Substitutions in a minibinder against a Sulfolobaceae CRISPR type III-associated protein

A tryptophan in a loop near the C-terminus was the most distinctive residue of the site examined on the target, a CRISPR type III-associated protein domain-containing protein from Sulfolobaceae. The binder was a 76-residue minibinder.

Target sequence: MEFKVLIKNLTSLTIGGGSTIGAVDIPLNPMVLPPSTIKGVLRTAIHNYLPEGYTSCGKIEPSKIKEAHEKNGVCDVCKLFGYPDYKDSGCFTVTVRIPEIVRGRITRVEINDRTQRSEEGHLFTQEVIAPNTEFEVTIYFRDSCGDRMLKLLLYSLLALRFWRMGRNAMVDVKLKEDICQKVKCDEEMKSIVFSLSDYIWGE

Starting binder sequence: SRLEETLMKIYRRIAKKLGIPVTDEGYTYENKLEIVENMSDIDLHRLVILGKMGSLSPEQVEIVKKAREVLERRRQ

Each step made one or two substitutions in the incumbent, the best design up to that point. All structures and binding outcomes were predicted in silico, and none was measured.

The first step, M53V, shortened a loop residue whose contacts were unknown, because the starting binder could not be placed reliably on the target. For predicted binding, the substitution was detrimental. The variant's placement was also uncertain, so no contact explained the loss.

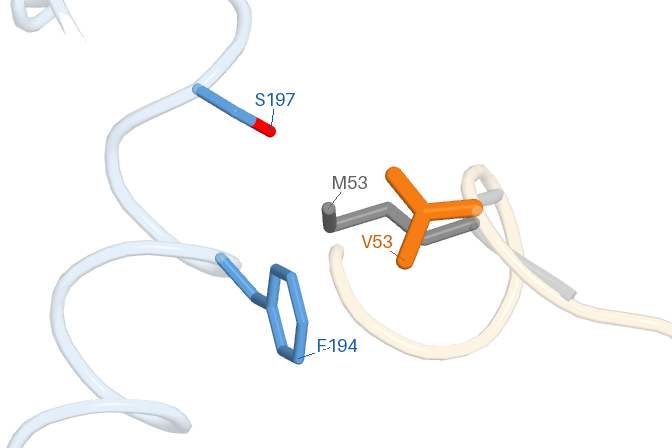
M53V with target Phe194 and Ser197, the old binder overlaid on the new pose, showing the old side chain in gray, the new one in orange and target residues in blue. Each close-up shows one of several predicted models, with close polar atoms joined by dashes; the discussion ignores those that don't recur across predictions.

K52L removed a positive charge from helix 3, again at a position with no assignable partners. In the modelled complex, the variant bound less favorably than the incumbent. It found no well-defined binding mode.

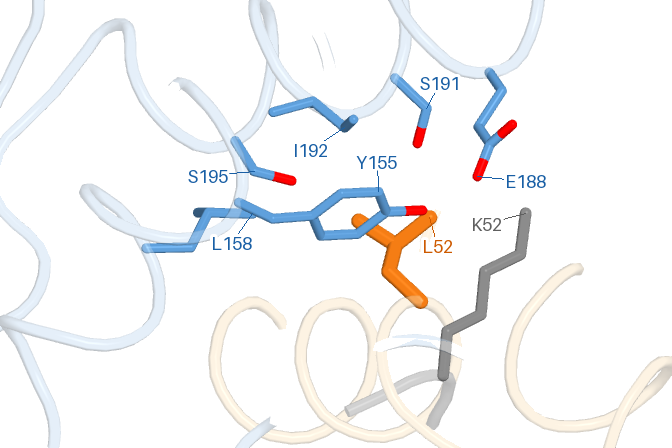
K52L with target Tyr155, Leu158, Glu188 and Ser191.

K52E reversed the charge of the same lysine. Relative to the incumbent, it was predicted to bind worse. Lysine was thus preferred to both a hydrophobic and an acidic residue, although the uncertain structures could not show why.

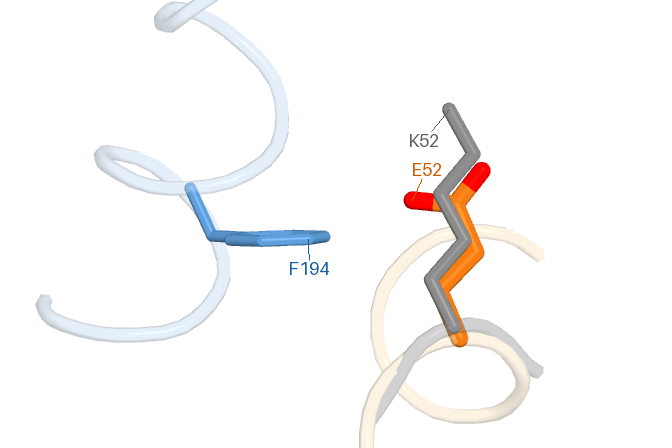
K52E with target Phe194, the old binder overlaid on the new pose.

L50K put a charge in place of a helix 3 leucine whose contacts were likewise undefined. With it in the sequence, expected affinity was lower. The complex remained unresolved, and the starting design stayed the incumbent.

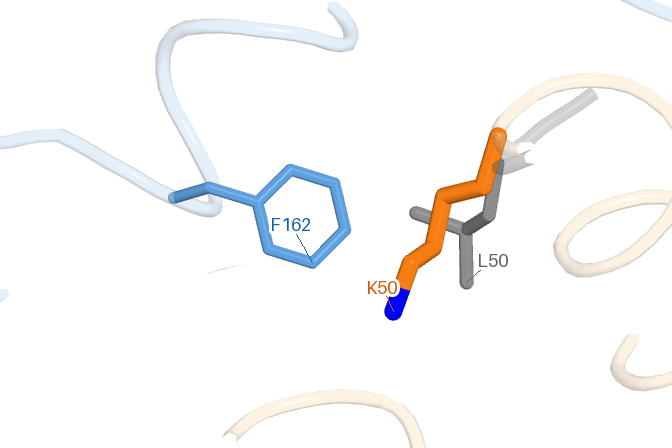
L50K with target Phe162.

I42M/R46N replaced a branched residue and a long cationic one in helix 3, neither with known partners. The pair was highly beneficial to predicted binding and was carried forward. The binder now took a defined position, with its Met42 against target Phe194, Ser195 and Asp198, and its Asn46 grazing target Leu158, Arg161, Phe162, Ser195 and Ile200. Flexible methionine may have fitted better, and asparagine may have relieved repulsion from target Arg161, but neither substitution was tested alone.

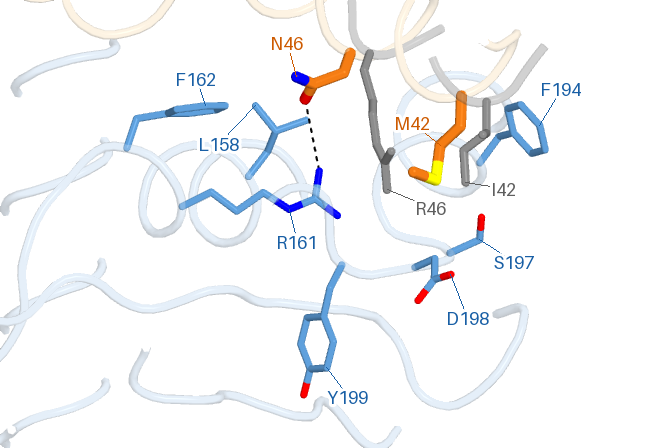
I42M/R46N with target Leu158, Arg161, Phe162, Phe194 and Asp198.

I10E altered a helix 1 isoleucine that rested on target Phe162 and Trp201. In simulation, this variant bound far less favorably than the incumbent. The binder could no longer be placed reliably, plausibly because a carboxylate is costly to bury against aromatic rings.

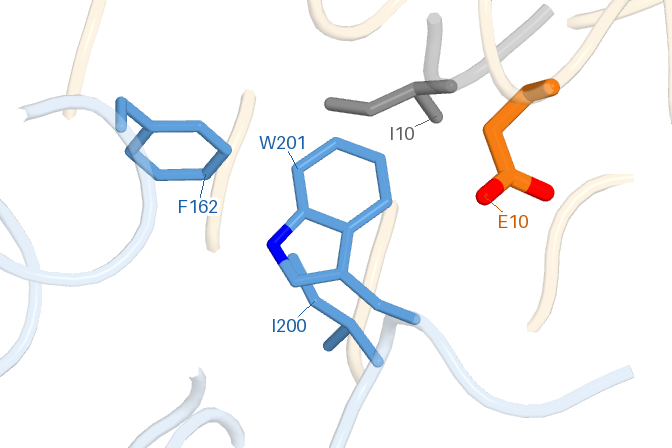
I10E with target Phe162, Ile200 and Trp201, the variant overlaid on the earlier pose.

I49M/M53E changed binder Ile49, which contacted target Tyr155, Leu158, Ser191 and Ile192, and binder Met53, which lay among target Tyr49, Tyr155, Leu158 and Ala159. Predicted binding was far worse than the incumbent's, and the defined placement was lost. A charge in the methionine's largely nonpolar pocket was a likely cause, though the change at position 49 could have contributed.

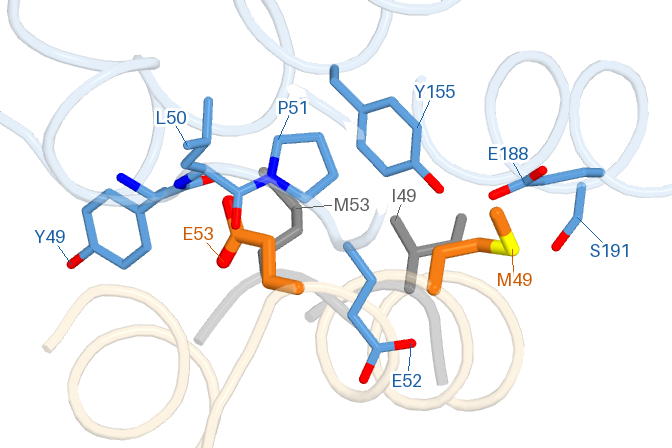
I49M/M53E with target Tyr49, Pro51, Tyr155 and Ser191, the variant overlaid on the earlier pose.

K9A trimmed a helix 1 lysine that lay against target Trp201. Computed affinity rose, and the variant became the incumbent. Binder Ala9 kept the tryptophan contact, while binder Met42 gained one with target Ile200. A methyl group apparently sufficed here, perhaps sparing the cost of confining a long, charged side chain.

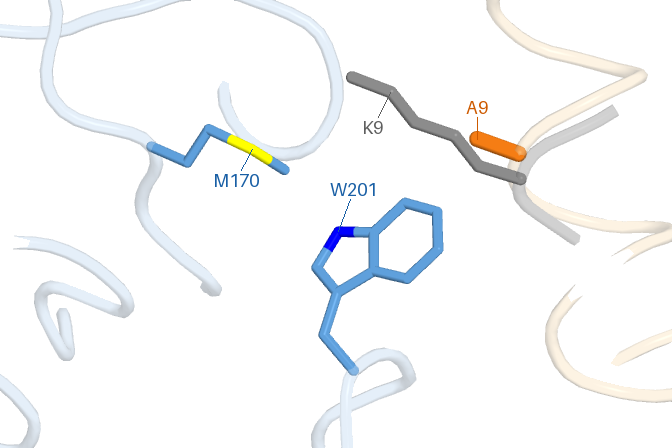
K9A with target Met170 and Trp201.

I10L moved the branch point of binder Ile10, which now touched only target Phe162. The substitution was detrimental to modelled binding. Leucine reached both Phe162 and Trp201 of the target, and binder Leu50 gained contact with target Tyr49. These additions did not explain the loss, which may have reflected a preference for isoleucine's shape.

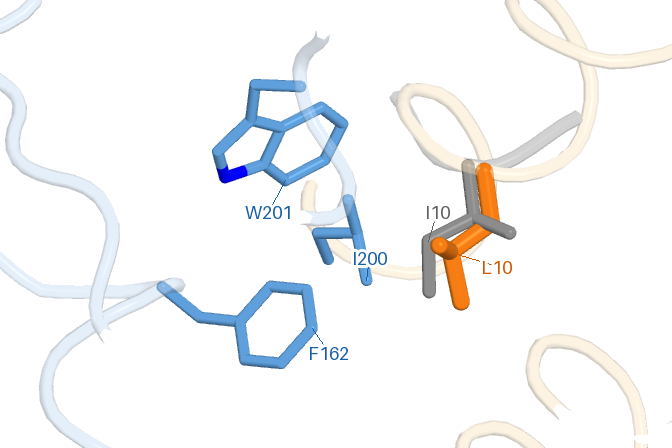
I10L with target Phe162, Ile200 and Trp201.

G54P replaced a loop glycine that only brushed target Leu50. The simulated variant bound much less favorably than the incumbent and had no reliable placement. Proline restricts the backbone where glycine leaves it free, so it may have distorted the loop carrying binder Met53.

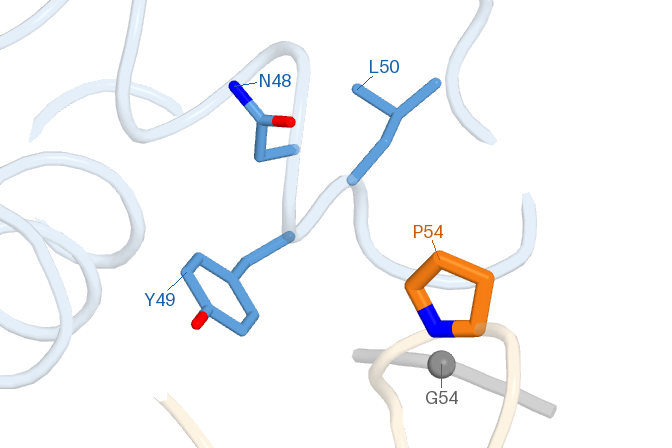
G54P with target Asn48, Tyr49 and Leu50.

L3M changed a helix 1 residue that had no persistent contact with the target. The variant was predicted to bind better than the incumbent and replaced it. Methionine made no lasting contact either, so the interface offered no explanation for the gain.

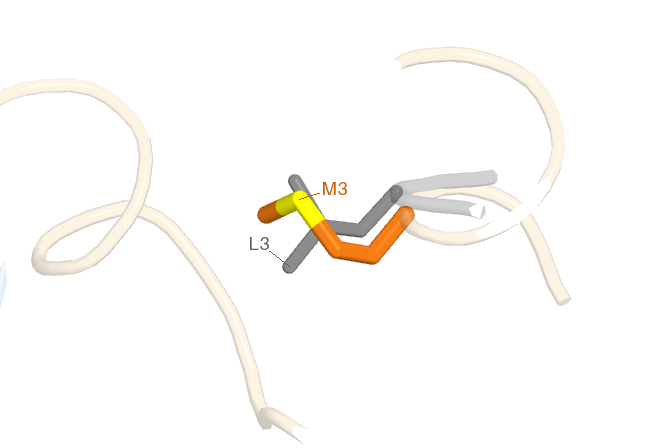
L3M, with no target residue near enough to be drawn.

M53Q put an amide where binder Met53 nestled among target Tyr49, Pro51, Tyr155, Leu158 and Ala159. With glutamine in place, expected affinity was far lower. It still touched target Tyr49 and Tyr155 and hydrogen-bonded to their backbones, but lost the rest of the pocket. The new bonds probably could not repay the lost nonpolar packing and the cost of stripping water from the amide.

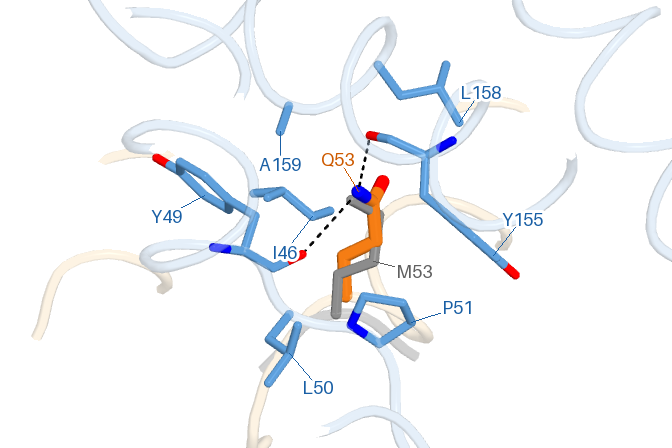
M53Q with target Tyr49, Pro51, Tyr155, Leu158 and Ala159.

L50R/M53K placed positive charges at that same methionine and at binder Leu50, which sat on target Leu158 and Phe162. The pair was strongly detrimental to predicted binding. The binder adopted a different pose, with both new side chains against target Phe194. The hydrophobic patch seemed not to accommodate the charges, although their separate effects were unknown.

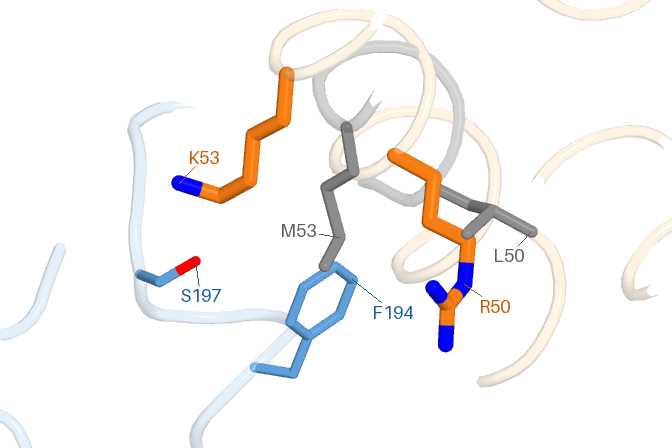
L50R/M53K with target Phe194 and Ser197, the old binder overlaid on the new pose.

R13A truncated a helix 1 arginine that lay along target Ile200 and Trp201 and hydrogen-bonded to the Ile200 backbone. In the modelled complex, the variant bound about as favorably as the incumbent, which was retained. Alanine touched only Trp201. Binder Ile10 regained that tryptophan, and binder His45 gained a bond to the backbone of target Ser191 and contact with target Ser195. Meanwhile, binder Asp41 left target Phe194, and binder Met42 left target Ser195 and Asp198. The gains and losses may have cancelled.

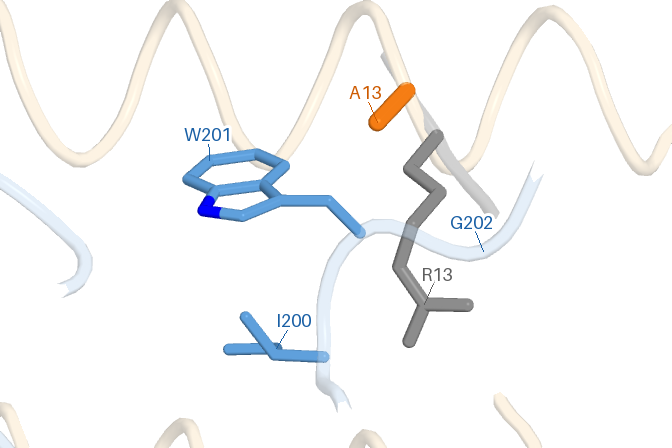
R13A with target Ile200, Trp201 and Gly202.

M42R replaced the binder methionine that spanned target Phe194, Ser195, Asp198 and Ile200. Relative to the incumbent, predicted binding was worse. Arginine kept contact with target Phe194 and Asp198 and hydrogen-bonded to the Phe194 backbone and to Ser197, but no longer reached Ser195 or Ile200. Binder Asn46 also switched its hydrogen bond from target Arg161 to Ser195. The added polar bonds apparently did not make up for the disturbed packing.

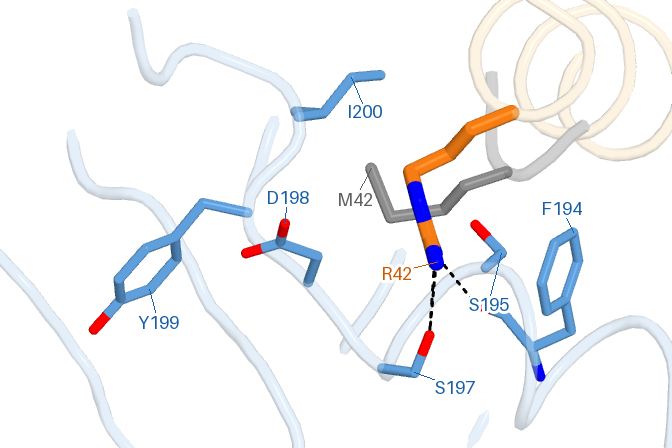
M42R with target Phe194, Ser195, Ser197, Asp198 and Ile200.

H45Y enlarged a helix 3 histidine that hydrogen-bonded to target Ser191 and leaned on target Phe194. Computed affinity fell. Tyrosine kept only the Phe194 contact, and binder Met42 lost target Asp198 and Ile200, although binder Asn46 gained target Ser195 and Ile200. The larger ring probably fitted poorly beside the serine and shifted its neighbors.

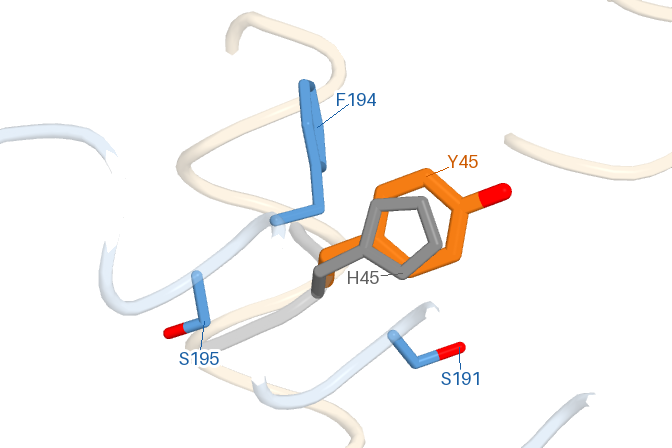
H45Y with target Ser191, Phe194 and Ser195.

T6V/L50I removed the hydroxyl of binder Thr6, which hydrogen-bonded to target Tyr49 and touched Phe162, and reshaped binder Leu50, which contacted target Leu158 and Phe162. For modelled binding, the pair was severely detrimental. Binder Val6 lay on target Phe162, Ile200 and Trp201, while binder Ile50 kept only Phe162. Binder Arg2 moved from target Asn48 and Tyr49 to Phe162, Met170 and Trp201. Helix 1 may have slipped without the threonine's bond, but neither substitution could be blamed alone.

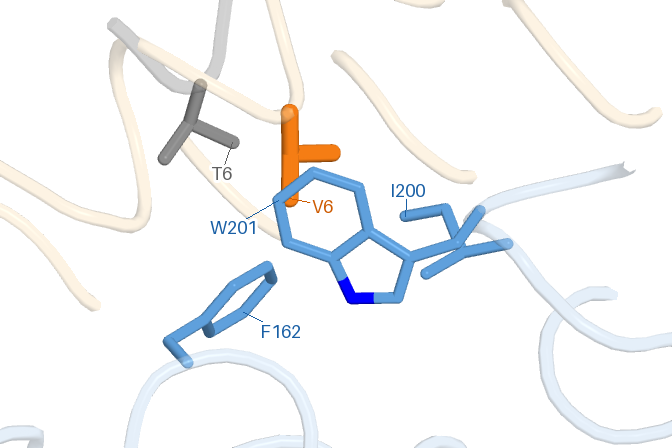
T6V with target Phe162, Ile200 and Trp201, the old binder overlaid on the new pose.

The best design carried L3M/K9A/I42M/R46N. It had a confidently modelled interface and was predicted to bind far better than the starting design.

Final binder sequence: SRMEETLMAIYRRIAKKLGIPVTDEGYTYENKLEIVENMSDMDLHNLVILGKMGSLSPEQVEIVKKAREVLERRRQ

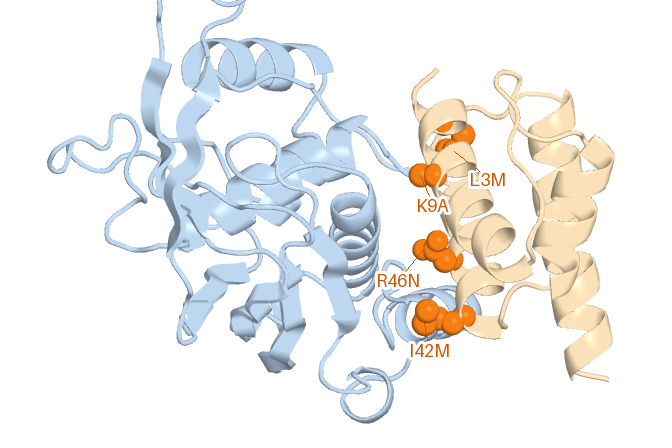
The whole final complex, with the target in pale blue, the binder in pale orange and the side chains that differ from the start as orange spheres.

Overall, the predictions favored nonpolar side chains at the center of the interface. Binder Met53 filled the pocket at target Tyr49, Tyr155 and Ala159, while binder Ile49, Leu50 and Ile10 together covered target Leu158 and Phe162. They also favored a small residue at binder position 9 against target Trp201, and the pairing of Met42 with a neutral Asn46, facing target Phe194 and Arg161 respectively. Methionine was preferred at binder position 3 without an evident contact. Polar links surrounded this core, joining binder Arg2, Thr6 and His45 to target Asn48, Tyr49 and Ser191, and binder Lys52 to target Glu188 through a salt bridge. Binder Arg13 appeared replaceable by alanine.

The predictions disfavored charge at binder positions 10, 42, 50 and 53, glutamine or valine at 53, proline at 54, tyrosine at 45, and leucine or glutamate at 52. Even the conservative I10L and T6V/L50I lowered predicted binding, and new hydrogen bonds did not compensate where they displaced methionine packing.